The target is a DUF6894 domain-containing protein from Mesorhizobium, possibly just one domain of it. The site spans a helix and the neighboring strands and loops, and the binder is a 113-residue nanobody.

Target sequence: MHRYFFDVYNTESQVLDDDGQLLESRERARQEALRILHDVAYEEMPDRELVKLTVKVRGETGAQMFEASLILTSGWSA

Starting nanobody: DVQLQASGGGSVQAGGSLRLSCVASQNNVFKLLPGWYRQVPGSQRERVALIVLGQTRYAGSVEGRFTISRDNAKNSIYLQMNNLKPEDSAVYYCRALFPESYWGQGTQVTVSS

Here is the predicted structure of the unmutated complex.
Amino acid sequence: MHRYFFDVYNTESQVLDDDGQLLESRERARQEALRILHDVAYEEMPDRELVKLTVKVRGETGAQMFEASLILTSGWSA
Amino acid sequence: DVQLQASGGGSVQAGGSLRLSCVASQNNVFKLLPGWYRQVPGSQRERVALIVLGQTRYAGSVEGRFTISRDNAKNSIYLQMNNLKPEDSAVYYCRALFPESYWGQGTQVTVSS
């Protein structure tokens, strides 16, 4: 078990994870980061034509070990 | 196991106010995407208010009348509902999305004309 910290960013703001989660492995932390990215994007999509989201995973030392980003653009065709 | 307990619903006249509360059994579950949803029987749940990355978001139909807030020390979120209309009548559910998706049991709001 190791503690992983999940910082989440969009265009306007950020939420830094001060608490972290105890997870079994780096692979579990990667999966969790992707789930967070998906869930945040789902809630942002109905309201935005441009969604830029990033989840960064930090270990206990503060070093970043994983990053995932999602960019969605949408618009009515002319 | 996380449980969300919603309360504060009731019956009010149009133009009235109510304040909903939702308390979590564990800390930090409202950190990322806490929110309030509502459902009228026979319809899908609709999003009412969210805190997304520290910023509030509202359905257009409630903007300016409803306010979501969070008190991390009490593991709680709130929905202040002002100038209530009959179309606001629904079961209101609180939700948390971290570490997993959790739903409260709902609290009924009834607004009469």

All structures and binding changes here are computed predictions, not observations. Numbering runs sequentially along each chain, without an antibody scheme. Mutations are always in the binder, and each candidate is built on and compared with the baseline, the best design so far.

Candidate 1 is p.Leu32Arg + p.Gly54Thr, in CDR1 and CDR2. The starting design has no reliable pose, so neither old residue has known contacts. Predicted binding afterward is about the same. The pose remains uncertain, and the baseline stays.

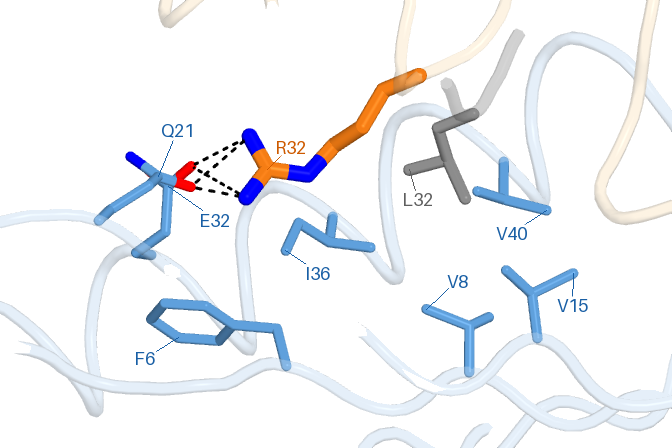
The binder's p.Leu32Arg by target Phe6, Val8 and Val15, with the old side chain gray, the new one orange and target residues blue. Dashes in these pictures mark polar contacts in a single prediction; the discussion ignores those that don't recur across predictions.

Candidate 2 tries p.Leu32Tyr + p.Arg57Lys, again in CDR1 and CDR2 of the unplaced starting design. Honestly, this mutant looks like an improvement in the model, and it becomes the baseline. Tyr32 hydrogen-bonds to the backbone of target Phe6 and packs against target Val8 and Val15, while Lys57 only grazes target Glu43 and Glu44. A ring with a polar tip plausibly suits that greasy patch and its exposed backbone, though the two mutations are not tested separately.

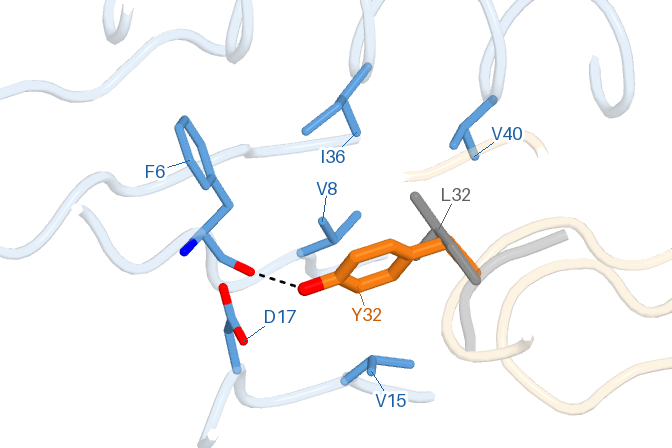
p.Leu32Tyr with target Phe6, Val8 and Val15.

Candidate 3, p.Tyr32Arg + p.Gln55Glu, replaces that tyrosine and a CDR2 glutamine that brushes target Glu12. This binder is predicted to underperform the baseline. It no longer docks convincingly, perhaps because arginine fits poorly among the valines, or because the new glutamate repels target Glu12.

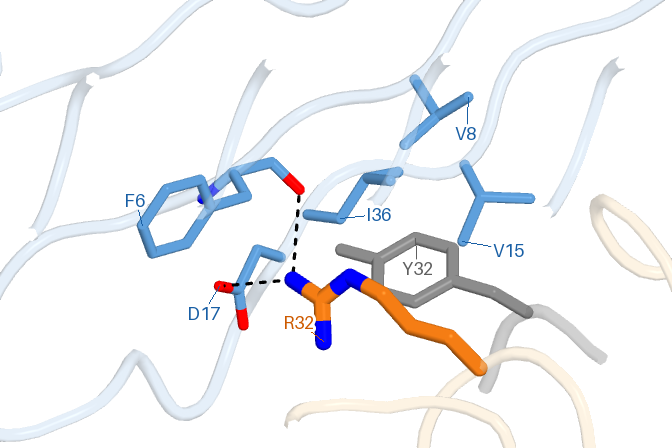
p.Tyr32Arg near target Phe6, Val8 and Val15.

Candidate 4, p.Tyr32Met + p.Phe98Gln, swaps the same tyrosine and a CDR3 phenylalanine resting on target Phe6 and Ile36. The computed outcome is a loss, with no dependable pose. Removing both rings probably leaves too little to cover the hydrophobic patch.

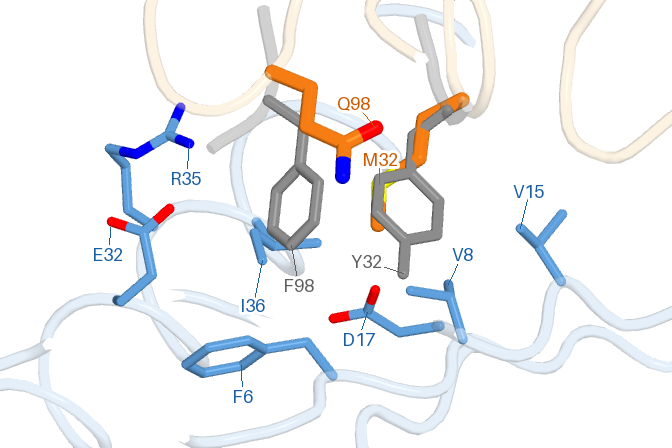
p.Tyr32Met + p.Phe98Gln near target Phe6, Val8 and Ile36.

Candidate 5 is p.Tyr32Arg + p.Leu53Phe. In CDR2, Leu53 nestles against target Val8, Asn10, Val15 and Val40, and its backbone hydrogen-bonds to target Ser13. What the pair does to modelled binding is weaken it. The pose dissolves again, as it has whenever Tyr32 is absent, so this says little about phenylalanine itself.

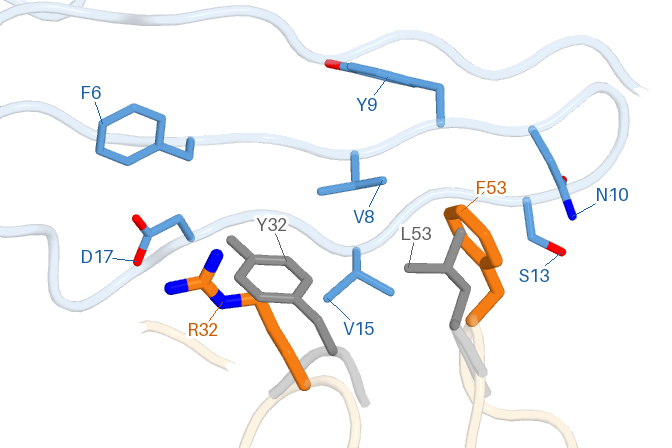
p.Tyr32Arg + p.Leu53Phe near target Val8, Asn10 and Val15.

Candidate 6 is p.Asn28Tyr + p.Pro99Ser. Asn28, in CDR1, hydrogen-bonds to target Asp19, while Pro99, in CDR3, touches target Gln21 and bonds to target Arg35 through its backbone. Predicted binding is stronger, and both mutations carry forward. Tyr28 now lies against target Gln21, Ser99 hydrogen-bonds to target Arg35, and the binder's Asn27 and Lys31 pick up target Asp19. Losing the rigid proline may help the loops settle.

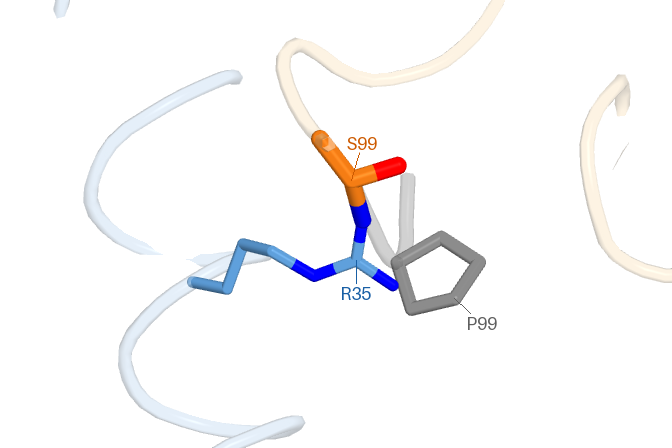
p.Pro99Ser with target Arg35.

Candidate 7, p.Tyr28His + p.Leu53Pro, alters the ring on target Gln21 and the leucine among the target's valines. This looks like a big step backward in the prediction, and no clear pose survives. Proline lacks leucine's reach and constrains the backbone, which makes it the likelier culprit, though histidine may contribute.

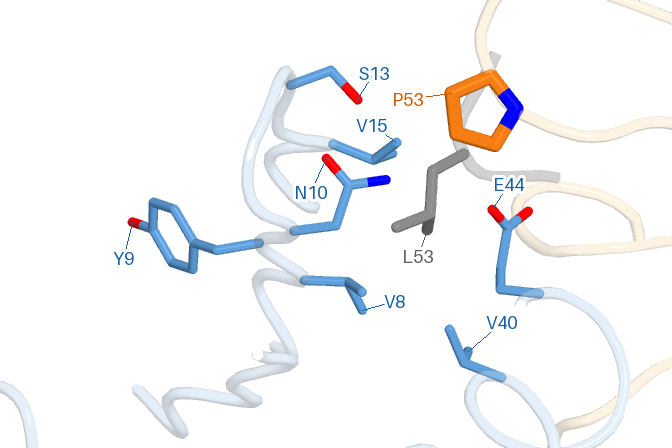
p.Leu53Pro near target Val8, Ser13, Val15 and Val40.

Candidate 8 carries p.Leu50Phe + p.Ser99Arg, changing a CDR2 leucine against target Glu43 and the serine bonded to target Arg35. It is expected to fall far short of the baseline. Both new residues hardly reach those partners. The ring may fit badly, and arginine beside arginine invites repulsion.

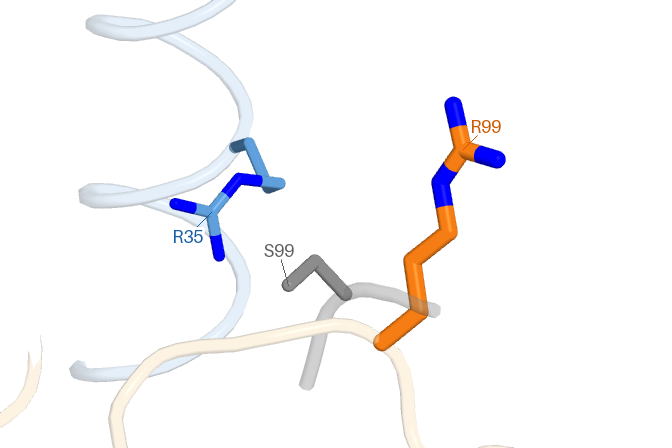
p.Ser99Arg with target Arg35.

Candidate 9 is p.Pro34Gly + p.Glu100Leu, in CDR1 and CDR3, where neither old residue has a lasting target contact. The computed outcome is a large improvement, making this the baseline. Leu100 packs against target Tyr42, and Gly34 still has no steady partner. In the binder's framework, Tyr37 gains packing with target Glu43, and Arg47 bonds to that residue's backbone and forms a salt bridge with target Asp47. Shedding a negative charge near an acidic helix probably helps, but glycine's flexibility could matter too.

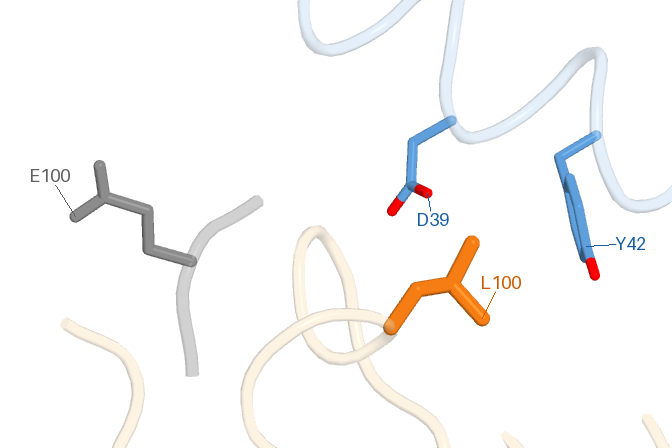
p.Glu100Leu with target Asp39 and Tyr42.

Candidate 10 is p.Tyr28Val + p.Arg95Tyr. Tyr28 rests on target Gln21, and Arg95, in CDR3, forms salt bridges with target Asp39 and Glu43. The model has these mutations weakening binding sharply. Val28 still reaches target Gln21, and Tyr95 hydrogen-bonds to target Glu43, but both bridges vanish. A neutral hydroxyl seems a poor substitute for a positive charge between two acids.

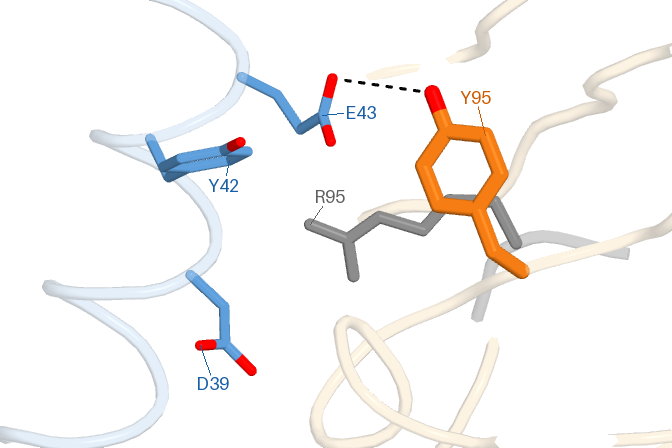
p.Arg95Tyr with target Asp39, Tyr42 and Glu43.

Candidate 11 is p.Lys57Gln + p.Ser99Lys. In this baseline, Lys57 bridges to target Glu44 and Asp47 and bonds to the backbone of target Glu43, while Ser99 merely skims target Asp39. Predicted binding is much weaker. Gln57 just brushes target Asp47, and Lys99 just brushes target Arg35. Positive charge has apparently left a useful spot for an unfriendly one.

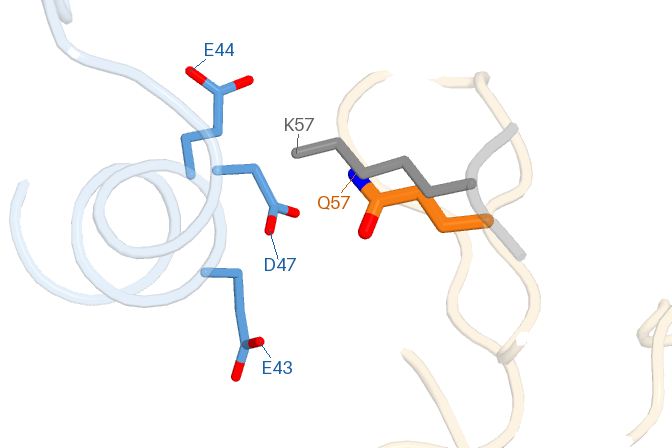
p.Lys57Gln with target Glu43, Glu44 and Asp47.

Candidate 12, p.Leu33Tyr + p.Gln55Asn, changes a CDR1 leucine against target Val40 and a glutamine that lightly touches the target's loops. Computationally, it looks like a major setback. Tyr33 bonds to target Glu43 instead, and Asn55 stays peripheral. The binder's Tyr37 and Leu50 lose their packing on that glutamate, suggesting the larger ring crowds its neighbors.

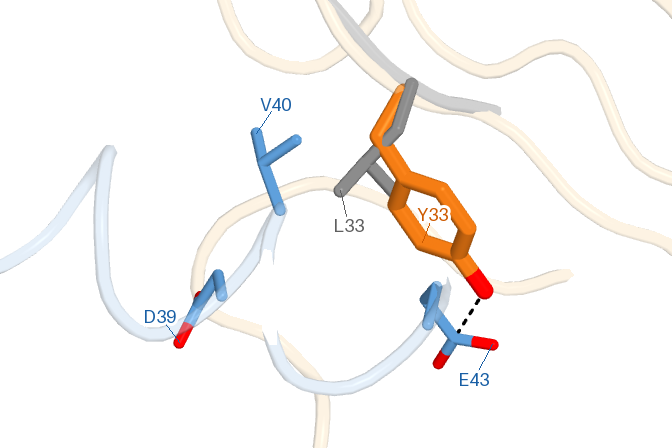
p.Leu33Tyr with target Asp39, Val40 and Glu43.

Candidate 13, p.Gln55Ser + p.Leu100Asp, replaces that same glutamine and the leucine on target Tyr42. This design is predicted to trail the baseline. Ser55 holds no steady contact, and Asp100 gives up the packing and sits near target Asp39. Repulsion there would fit the earlier gain when Glu100 was replaced.

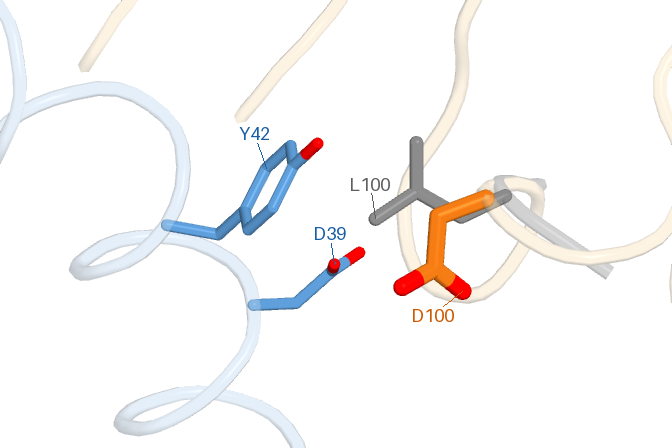
p.Leu100Asp with target Asp39 and Tyr42.

Candidate 14 is p.Val52Ala + p.Leu97Val. Val52, in CDR2, leans on target Glu44, and Leu97, in CDR3, on target Ile36 and Asp39. The modelled result is a heavy loss. Ala52 scarcely reaches its partner, Val97 loses target Ile36, and the binder's Arg95 loses its bridge to target Asp39. The shorter side chains probably leave gaps along the helix.

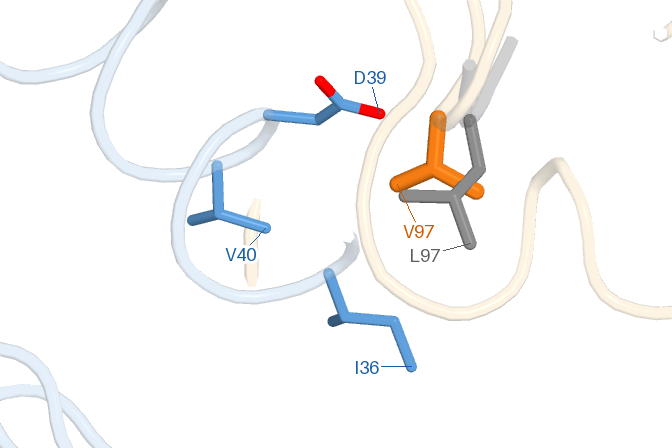
p.Leu97Val with target Ile36, Asp39 and Val40.

Candidate 15, p.Val52Arg + p.Leu97Tyr, puts larger residues at those same two helix contacts. The predicted effect is to weaken binding greatly. Arg52 gains a salt bridge with target Glu44 but sits close to target Arg48, and Tyr97 only grazes target Asp39. Since both the smaller and the larger pair lose target Ile36, leucine's fit at binder position 97 may be what matters.

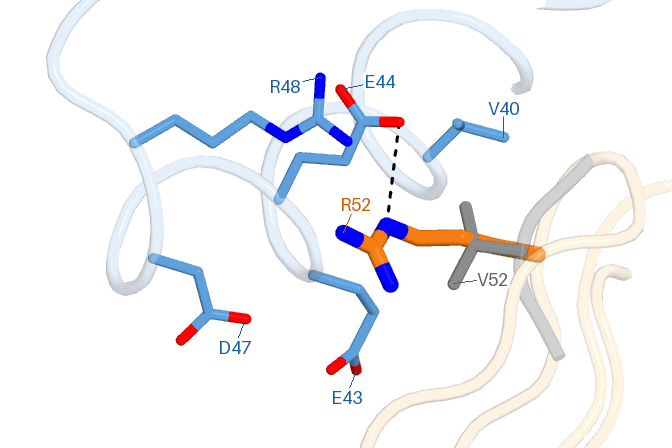
p.Val52Arg with target Glu43, Glu44 and Arg48.

Candidate 16, p.Val52Ile + p.Leu53Asn, revisits the valine on target Glu44 and the leucine among the target's valines. Computed binding is weaker. Ile52 spreads onto target Val40 and Glu43, while Asn53 trades its hydrophobic contacts for extra hydrogen bonds to target Ser13 and packing on target Gln14. Those bonds likely fail to repay the lost burial.

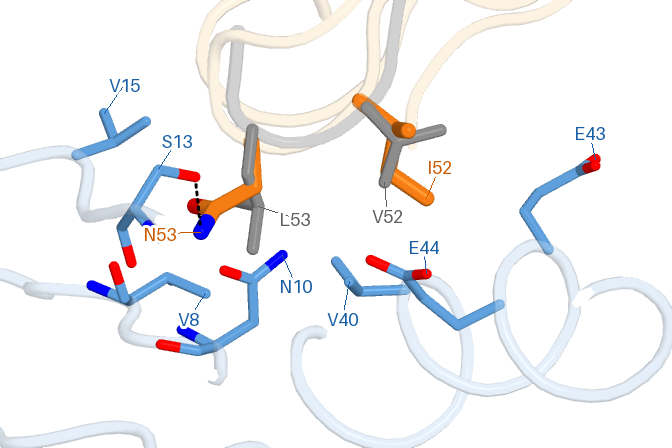
p.Val52Ile + p.Leu53Asn with target Val8, Ser13, Val40 and Glu44.

Candidate 17 is p.Tyr32His + p.Phe98Tyr. Here Tyr32 bonds to the backbone of target Phe6 and covers target Phe6, Val8, Val15 and Ile36, while Phe98 lies along target Glu32, Arg35, Ile36 and Asp39. In the model, this looks like a step backward. His32 keeps the bond but loses target Ile36, and Tyr98 adds a bond to target Glu32 but packs less against target Asp39. More polar rings may suit this patch less well.

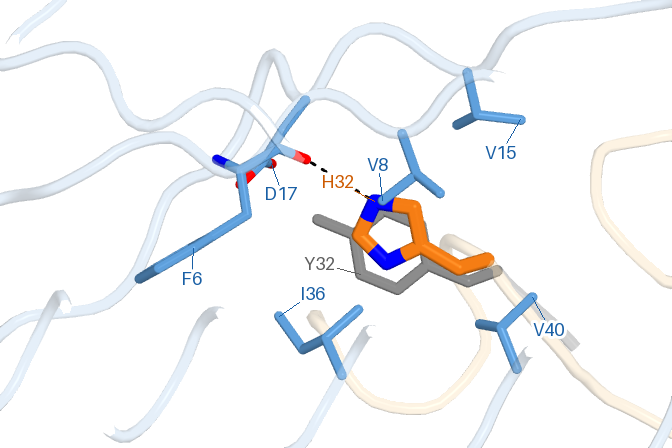
p.Tyr32His with target Phe6, Val8, Val15 and Ile36.

The best design overall is candidate 9, which carries p.Asn28Tyr + p.Leu32Tyr + p.Pro34Gly + p.Arg57Lys + p.Pro99Ser + p.Glu100Leu. It has a confident modelled interface and is predicted to bind far better than the start.

Final nanobody: DVQLQASGGGSVQAGGSLRLSCVASQNYVFKYLGGWYRQVPGSQRERVALIVLGQTKYAGSVEGRFTISRDNAKNSIYLQMNNLKPEDSAVYYCRALFSLSYWGQGTQVTVSS

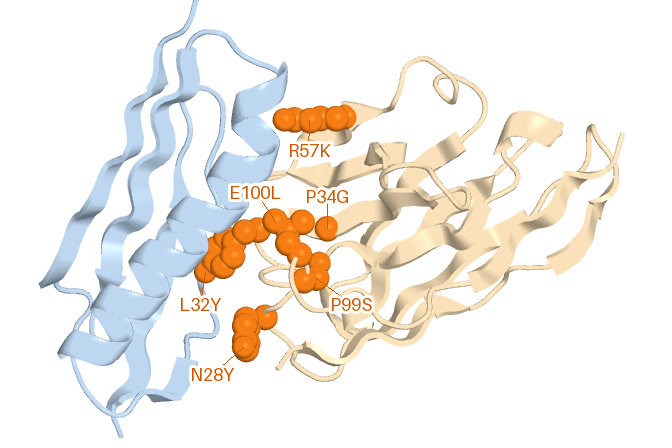
The final complex, with the target pale blue, the binder pale orange and side chains that differ from the start as orange spheres.

So what does this target want? Mutations always came in pairs, so individual roles are inferred, but the predictions favor a hydrophobic core. On the binder, that means Tyr32 reaching the backbone of target Phe6, Leu53 among the target's valines, Leu33 on target Val40, and Leu97 and Phe98 over target Ile36. At the edges, they favor binder Tyr28 on target Gln21 and Leu100 on target Tyr42.

They also favor positive charge facing the acidic helix: binder Arg47, Lys57 and Arg95 together cover target Asp39, Glu43, Glu44 and Asp47, with binder Tyr37, Leu50 and Val52 packed alongside. The predictions argue against an acid at binder position 100, a long basic side chain at 99 near target Arg35, resizing the snug aliphatic residues, and giving up hydrophobic packing for an extra hydrogen bond.